Nanobody mutations against a periplasmic protein from Neisseriaceae

A glycine near the end of a helix marks the binding site on this target, a periplasmic protein from Neisseriaceae. Lacking a side chain, it leaves its backbone exposed beside a methionine, with a loop and strands completing the surface. All structures and binding outcomes described here are computed, and none has been measured.

Target sequence: MKKALFVLLTASALFANAADKEPQIQSNSSSVTDNAFINSIAAASIGMGAKEPLAISETQANGKQTLIVSGSNGTTCRIPVANNHMTGISCK

Starting nanobody: QVKLEESGGGLVQAGGSLRLSCAASERLSDFDRMAWFRQAPGAEREFVAVIVIGDGNGYYADSVKGRFTISRDNAKVTVYLQMNNLKREDTAVYFCAVFRIDPRRPGFIDSEYWGQGTQVTVSS

Co-folded model of the target and the binder:
Amino acid sequence: MKKALFVLLTASALFANAADKEPQIQSNSSSVTDNAFINSIAAASIGMGAKEPLAISETQANGKQTLIVSGSNGTTCRIPVANNHMTGISCK
Amino acid sequence: QVKLEESGGGLVQAGGSLRLSCAASERLSDFDRMAWFRQAPGAEREFVAVIVIGDGNGYYADSVKGRFTISRDNAKVTVYLQMNNLKREDTAVYFCAVFRIDPRRPGFIDSEYWGQGTQVTVSS
């Protein structure tokens, strides 16, 4: 009886894993609030080497918006933004 | 000098598929990351996808997740973007970029190089 219940729950876990792919963001002090854009920023940063959880902040210089994404591994990505588009990425 | 050449663009009907390729010179075997960006007419350039060349893991912009797949040839530094279920909003010039990470500073981008772009046009 208990084994049959656990089997049914494990089948459901496969779909939960697919739904659990959103990036882990510890903090976001930037002006960006759109969830799809935030997820794209995080995905780009993770792919470039930043490790979750991420911290997102913002700097502006000369009228240009740049997001700063810091990974828990110390990798920091600078992402220039214009009109809600990531126009590049530079990480260190 | 590193050179990148994109190919595989063209005209396709909405709902269709295309596969883009980014071919690099021999020196690109030293690169660690490859990404696709796109620029629609009158818009800013935007991120599409990035692959970690060493392990083949891909990461995607939210707007293309589930429809696009970035991959690499295990024997060569050739990267592909498989684009399925194309939408009119996917119309753009697609650029590939490669990144070298400084071996002395893991995670630090040492250099980057960009291709000239290939046009993708999705008709409704």

Residues are numbered sequentially along each chain, not by an antibody scheme. Initially, the binder's Arg33, Val50 and Tyr59 gather around target Gly47, while its Arg33, Phe99 and Ile109 touch target Met48. Binder framework residues 44 to 47 lie along the target loop that includes His85, Met86 and Thr87, and CDR3 reaches the strand ending in target Cys91 and Lys92. Each round mutates the parent sequence, meaning the best design so far, and is compared with it.

Round 1. Y59P+G107E makes predicted binding much weaker. In the parent, CDR2 Tyr59 rests against target Ala43, Ile46 and Gly47, and CDR3 Gly107 grazes target Thr75, Cys91 and Lys92. The variant cannot be placed reliably. Proline may sacrifice the broad ring covering the helix, and glutamate may crowd the strands, but their effects cannot be separated.

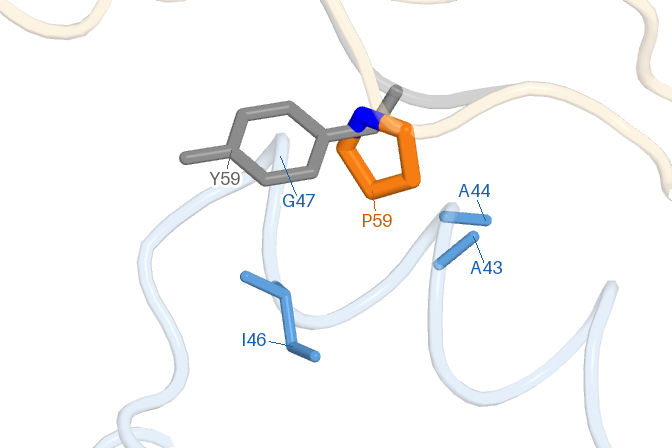
Y59P overlaid on the parent's pose near target Ala43, Ile46 and Gly47, with the old side chain gray, the new one orange and target residues blue. Dashes in these pictures mark polar contacts in a single prediction; the description keeps to bonds found in a majority of the models.

Round 2. With V50Y+F108Q, predicted affinity falls. CDR2 Val50 originally sits against target Gly47, and CDR3 Phe108 against target Lys92. No dependable pose emerges for the variant. Tyrosine may be too large for valine's space, while glutamine offers less surface to the lysine's hydrocarbon stem. Neither mutation is kept.

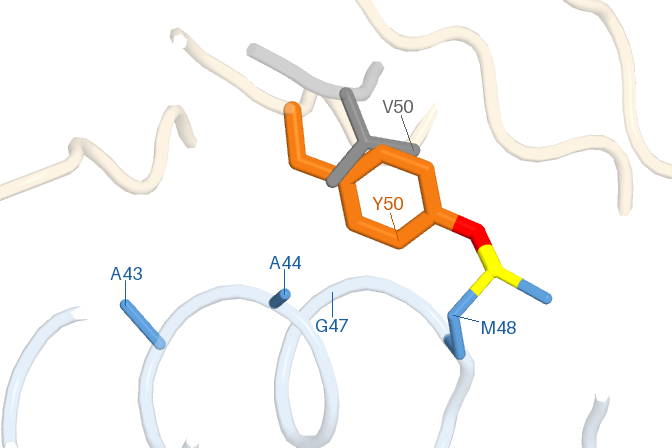
V50Y beside target Ala43, Ala44, Gly47 and Met48.

Round 3. F108Y+I109V is expected to be a stronger binder. Tyr108 preserves the ring's contact with target Lys92 and adds a hydroxyl. The shorter Val109 no longer reaches target Met48, but still touches target Cys91 and keeps the hydrogen bond between their backbones. Framework Glu44 also gains contact with target Asn83. Both mutations enter the parent sequence, though which one helps is unresolved.

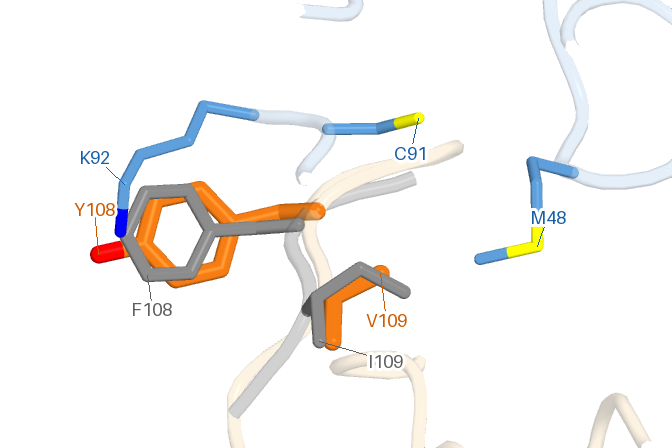
F108Y and I109V with target Met48, Cys91 and Lys92.

Round 4. Y59N+F99L ranks far lower. It removes two aromatic rings, Tyr59 from the target helix and CDR3 Phe99 from target Met48, and the resulting binding mode is uncertain. Aromatic rings pack well against methionine and flat helical surfaces, so the smaller replacements plausibly leave both poorly covered.

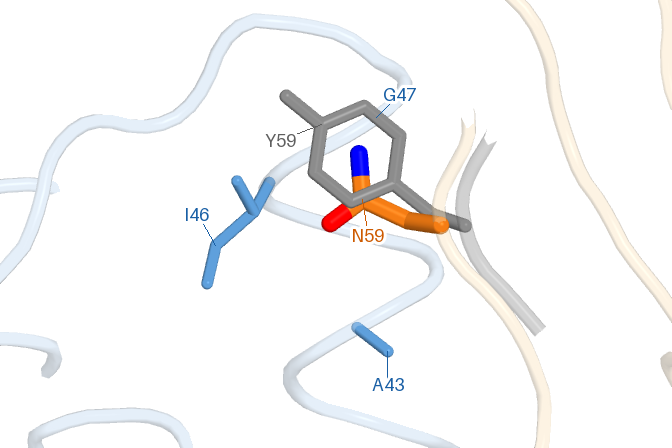
Y59N near target Ala43, Ile46 and Gly47.

Round 5. Predicted affinity drops sharply with R33I+V50R. The parent's CDR1 Arg33 hydrogen-bonds to the backbone of target Gly47 and lies against target Met48. Isoleucine's side chain cannot form that bond, and arginine at position 50 puts a long, charged group where valine meets the same glycine. Either could explain the absence of a well-defined complex.

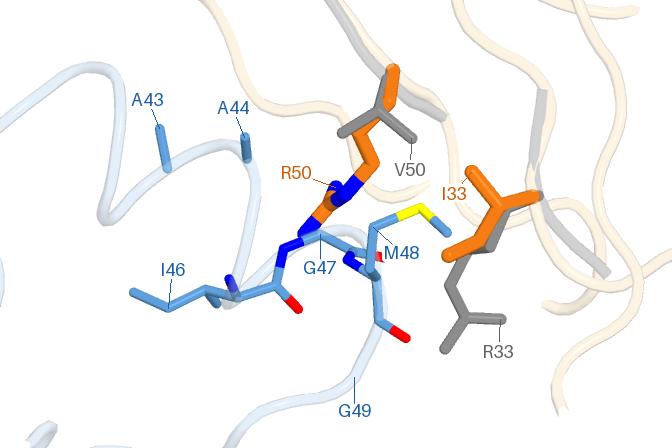
R33I and V50R overlaid on the parent's pose around target Ile46, Gly47 and Met48.

Round 6. For Y108F+V109L, predicted binding is weaker. Phe108 still contacts target Lys92. Leu109 reaches target Met48 but loses both the packing and the backbone hydrogen bond with target Cys91. Valine and isoleucine branch close to the backbone and favor an extended conformation, which may suit this pairing better than leucine does. The loss of the Tyr108 hydroxyl may also contribute.

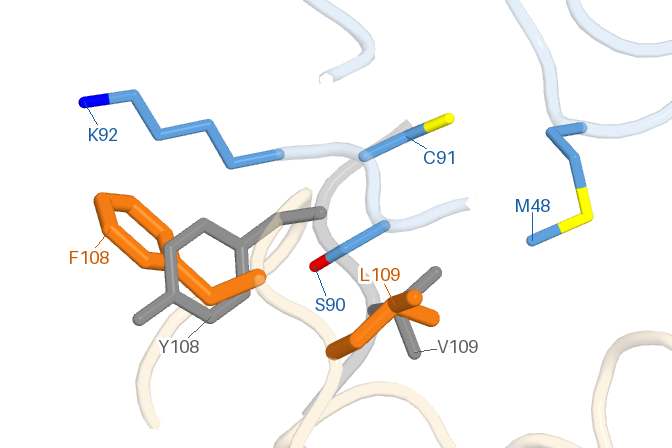
Y108F and V109L beside target Met48, Ser90, Cys91 and Lys92.

Round 7. Y59D+Y108R is expected to be a much weaker binder. Charged side chains replace the rings that lie on the target helix and target Lys92, and no reliable pose remains. Aspartate seems ill suited to nonpolar target Ala43 and Ile46, and arginine could be repelled by the lysine.

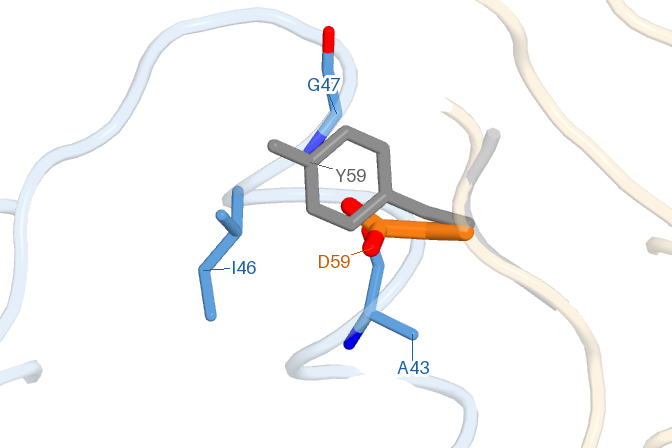
Y59D overlaid on the parent's pose near target Ala43, Ile46 and Gly47.

Round 8. V52L+Y59L lowers predicted affinity greatly. CDR2 Val52 only brushes target Gly47 in the parent, whereas Tyr59 spans three helix residues. The variant's placement is uncertain. Leucine at position 59 remains hydrophobic, so shape may matter as well as nonpolar character, although the enlargement at position 52 could also be responsible.

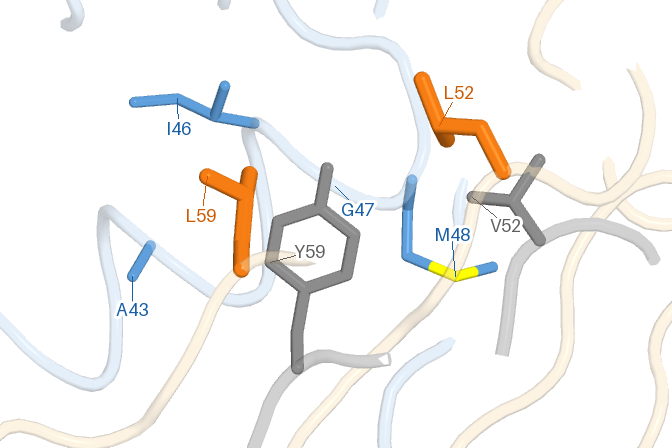
V52L and Y59L near target Ala43, Ile46, Gly47 and Met48.

Round 9. Predicted binding is far weaker with F99V+V109S. Val99 still touches target Met48, but Ser109 loses the backbone bond to target Cys91 and merely grazes that strand end. The binder shifts: its Arg33 leaves target Gly47 and Met48 and bonds to the backbone of target Ile46. Its Phe37 loses target Thr87, while its Glu44 and Phe47 pick up target Thr87 and Ala43, respectively. Shrinking both CDR3 side chains appears to unsettle the wider interface.

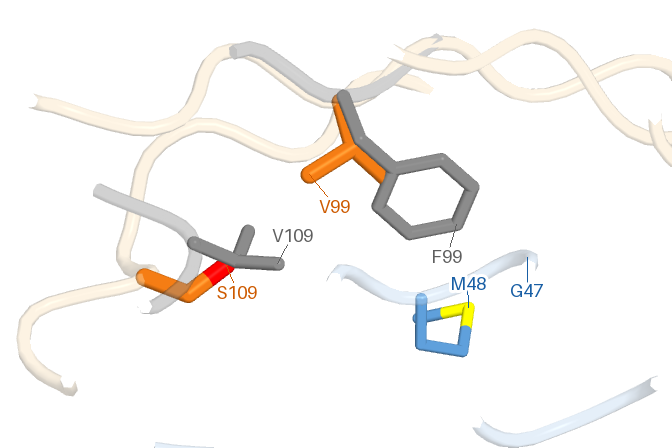
F99V and V109S near target Gly47 and Met48, with the parent overlaid on the variant's pose.

Round 10. R33L+Y59D+F99W ranks much lower. The mutations remove the arginine that bonds to target Gly47, put a charge against the helix, and enlarge the ring beside target Met48. With three contacts altered and no trustworthy pose, the result says little about tryptophan alone.

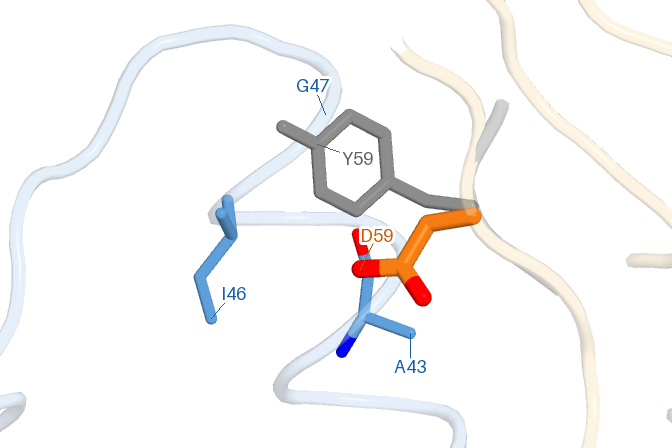
Y59D overlaid on the parent's pose beside target Ala43, Ile46 and Gly47.

Round 11. Under Y59Q+P106L, predicted affinity falls steeply. Gln59 nevertheless touches the same target residues as tyrosine, namely Ala43, Ile46 and Gly47. CDR3 Leu106 skims target Asn73 as well as Thr75, which proline already brushed. These contacts do not explain the decline. An amide may cover the helix less well than a ring, or losing proline may loosen CDR3.

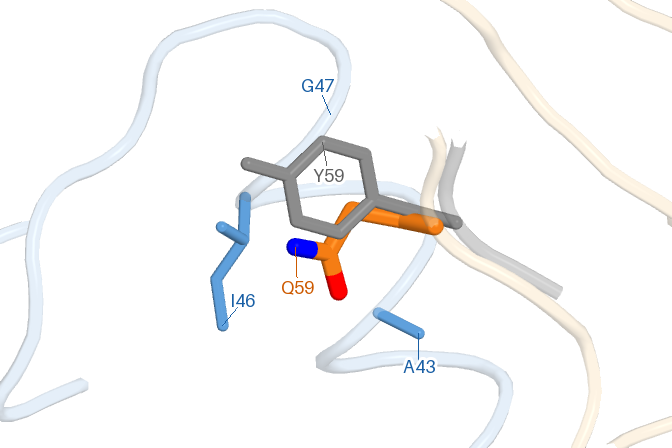
Y59Q against target Ala43, Ile46 and Gly47.

Round 12. V50Y+G107F+E112V gives much weaker predicted binding. Large rings replace Val50, at target Gly47, and Gly107, close to the target strands. CDR3 also loses Glu112, which has only a marginal contact with target Ile89. Crowding is a reasonable inference, but the variant's pose is too uncertain to confirm it.

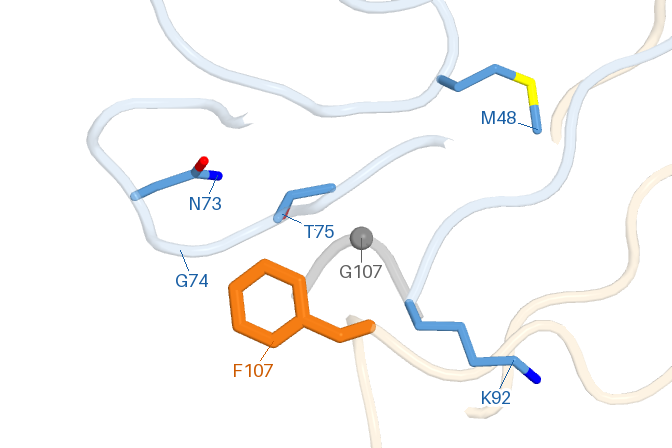
G107F overlaid on the parent's pose near target Met48, Thr75 and Lys92.

Round 13. Predicted affinity rises with N57R+F99Y, and both mutations are carried forward. CDR2 position 57 has no steady target contact before or after. Tyr99 lies against target Met48 as phenylalanine does, retaining the ring while adding a hydroxyl. No new contact accounts for the gain.

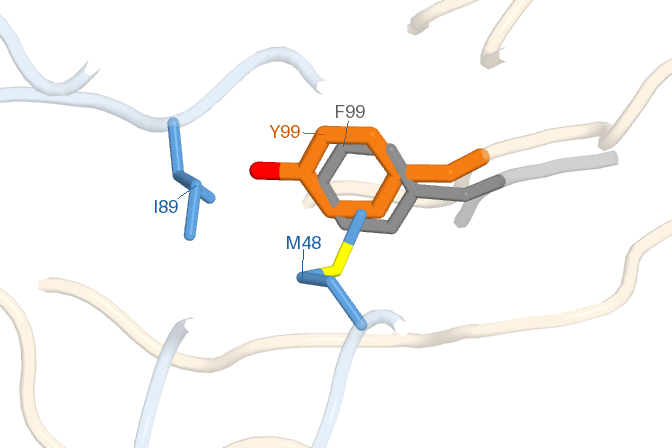
F99Y beside target Met48 and Ile89.

Round 14. M34V+D110E ranks higher and becomes the parent sequence. Neither CDR1 position 34 nor CDR3 position 110 contacts the target consistently with either side chain. The benefit may be indirect, through the binder's internal packing or loop shape.

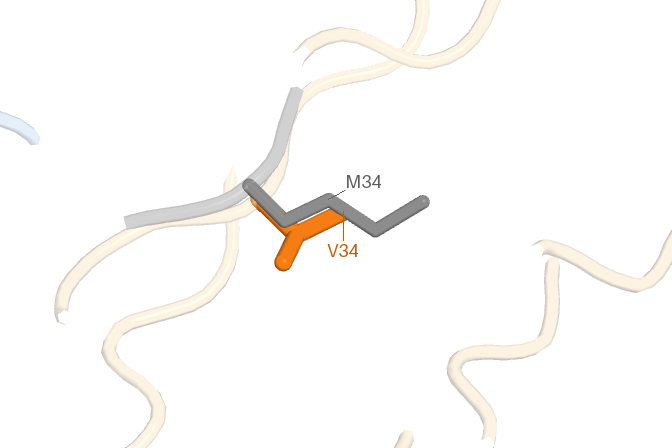
M34V, with no target residue close enough to be drawn.

Round 15. With D102P+V109I+S111A, predicted binding is stronger, and all three mutations are retained. Pro102 and Ala111 make no steady target contact, like the residues they replace. Ile109 keeps the backbone bond to target Cys91, though not valine's packing against it. Elsewhere in CDR3, Tyr99 now hydrogen-bonds to the backbone of target Ile89, Arg105 meets target Lys92, and Tyr108 gains target Thr76. Proline may stiffen the loop in a favorable shape, but its effect is not isolated.

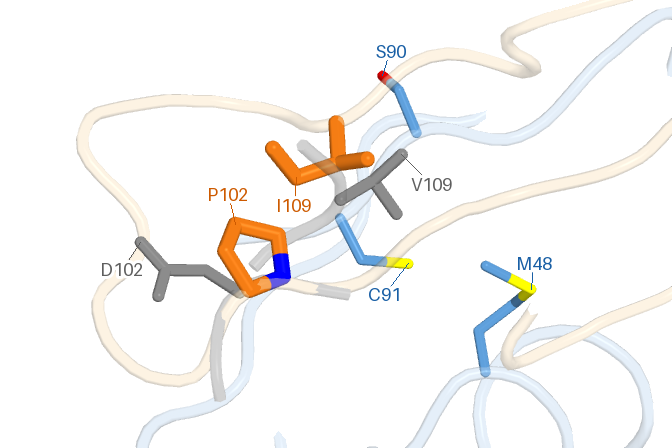
D102P and V109I with target Met48, Ser90 and Cys91.

Round 16. P102D+Y108F is expected to be a weaker binder. The parent's Tyr108 spreads across target Thr76, Cys77, Arg78, Ser90, Cys91 and Lys92, whereas Phe108 touches only the lysine. Position 102 stays clear of the target. The binder also loses the Tyr99 bond to target Ile89, Arg105's contact with target Lys92 and Glu110's with target Ser90, although Ile109 gains packing on target Met48 and Cys91. This suggests that the proline, the hydroxyl or both help seat CDR3 across the strands.

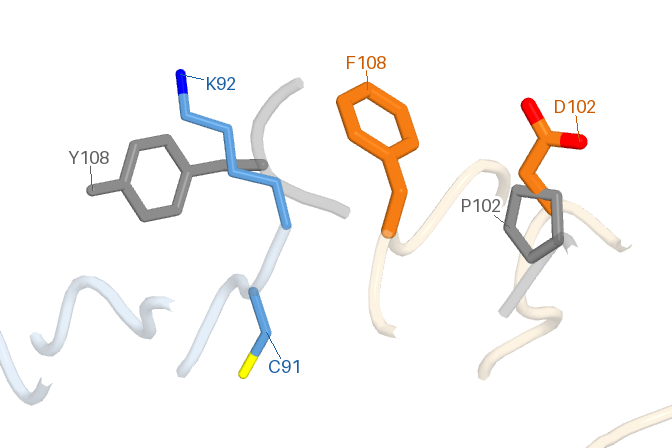
P102D and Y108F with target Cys91 and Lys92, the parent overlaid on the variant's pose.

Round 17. Y59L+I109F+E110L ranks far lower. The binder adopts a different pose, in which Leu59 keeps target Ala43 and Ile46 but exchanges target Gly47 for Glu22 and Pro23. Phe109 gives up the backbone bond to target Cys91 and touches target Asn73, while position 110 moves from target Ser90 to Cys91. The new hydrophobic contacts apparently do not compensate for the lost strand pairing and altered helix coverage.

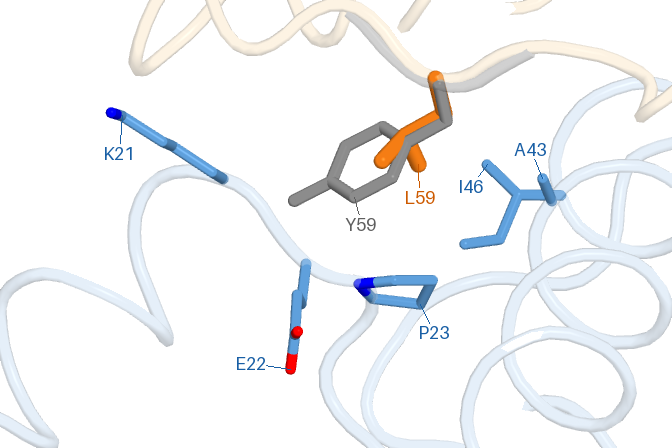
Y59L near target Glu22, Pro23, Ala43 and Ile46, with the parent overlaid on the variant's pose.

Round 18. Predicted affinity is much lower for R33L+G107S, and the parent sequence stands. Leucine cannot reproduce arginine's hydrogen bond to target Gly47, and serine adds a side chain where glycine skims target Cys91 and Lys92. The complex is poorly defined, so either change may be responsible.

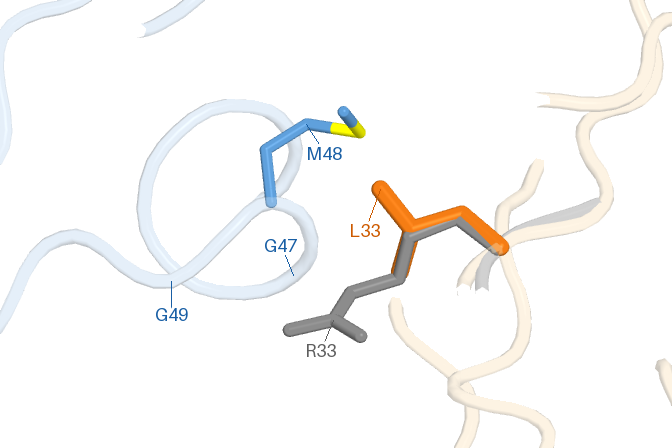
R33L overlaid on the parent's pose beside target Gly47, Met48 and Gly49.

The best design overall comes from round 15. It ranks far higher than the start and has a confidently predicted interface. It carries M34V+N57R+F99Y+D102P+F108Y+D110E+S111A, with position 109 back at isoleucine.

Final nanobody: QVKLEESGGGLVQAGGSLRLSCAASERLSDFDRVAWFRQAPGAEREFVAVIVIGDGRGYYADSVKGRFTISRDNAKVTVYLQMNNLKREDTAVYFCAVYRIPPRRPGYIEAEYWGQGTQVTVSS

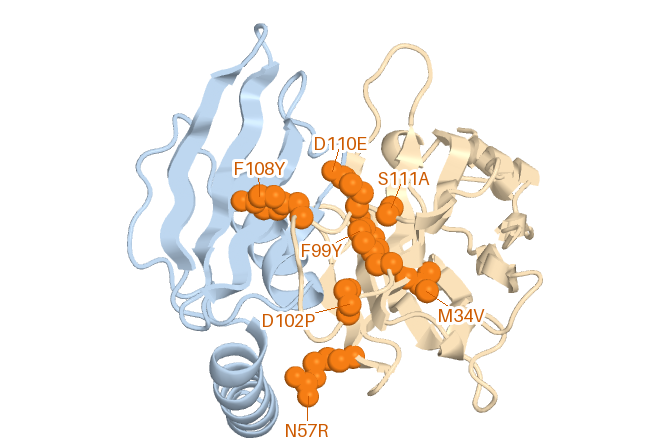
The final complex, with the target pale blue, the binder pale orange and side chains that differ from the start as orange spheres.

At the target helix, the predictions favor binder Arg33 bonding to the Gly47 backbone, a compact Val50 beside it, and Tyr59 covering target Ala43, Ile46 and Gly47. Every variant replacing one of these ranks lower, although none tests a position alone. The binder's framework supplies further contacts that no round mutates: Phe37 and residues 44 to 47 hold the target's His85 to Gly88 loop, and Asp62 hydrogen-bonds to target Asn39 and Ser40.

In CDR3, the predictions favor Tyr99, with its ring on target Met48 and a hydrogen bond to the Ile89 backbone, and Tyr108 lying across the strands. Position 109 is best served by valine or isoleucine, which preserve the backbone pairing with target Cys91. The best design also has Pro102 in the loop, Arg105 bonding to target Lys92 and Glu110 against target Ser90. On the same computed evidence, the changes to avoid are bulky side chains at binder position 50, any side chain in place of Gly107, loss of the rings at 59, 99 or 108, and replacements at 33 or 109 that give up the hydrogen bonds to the target backbone.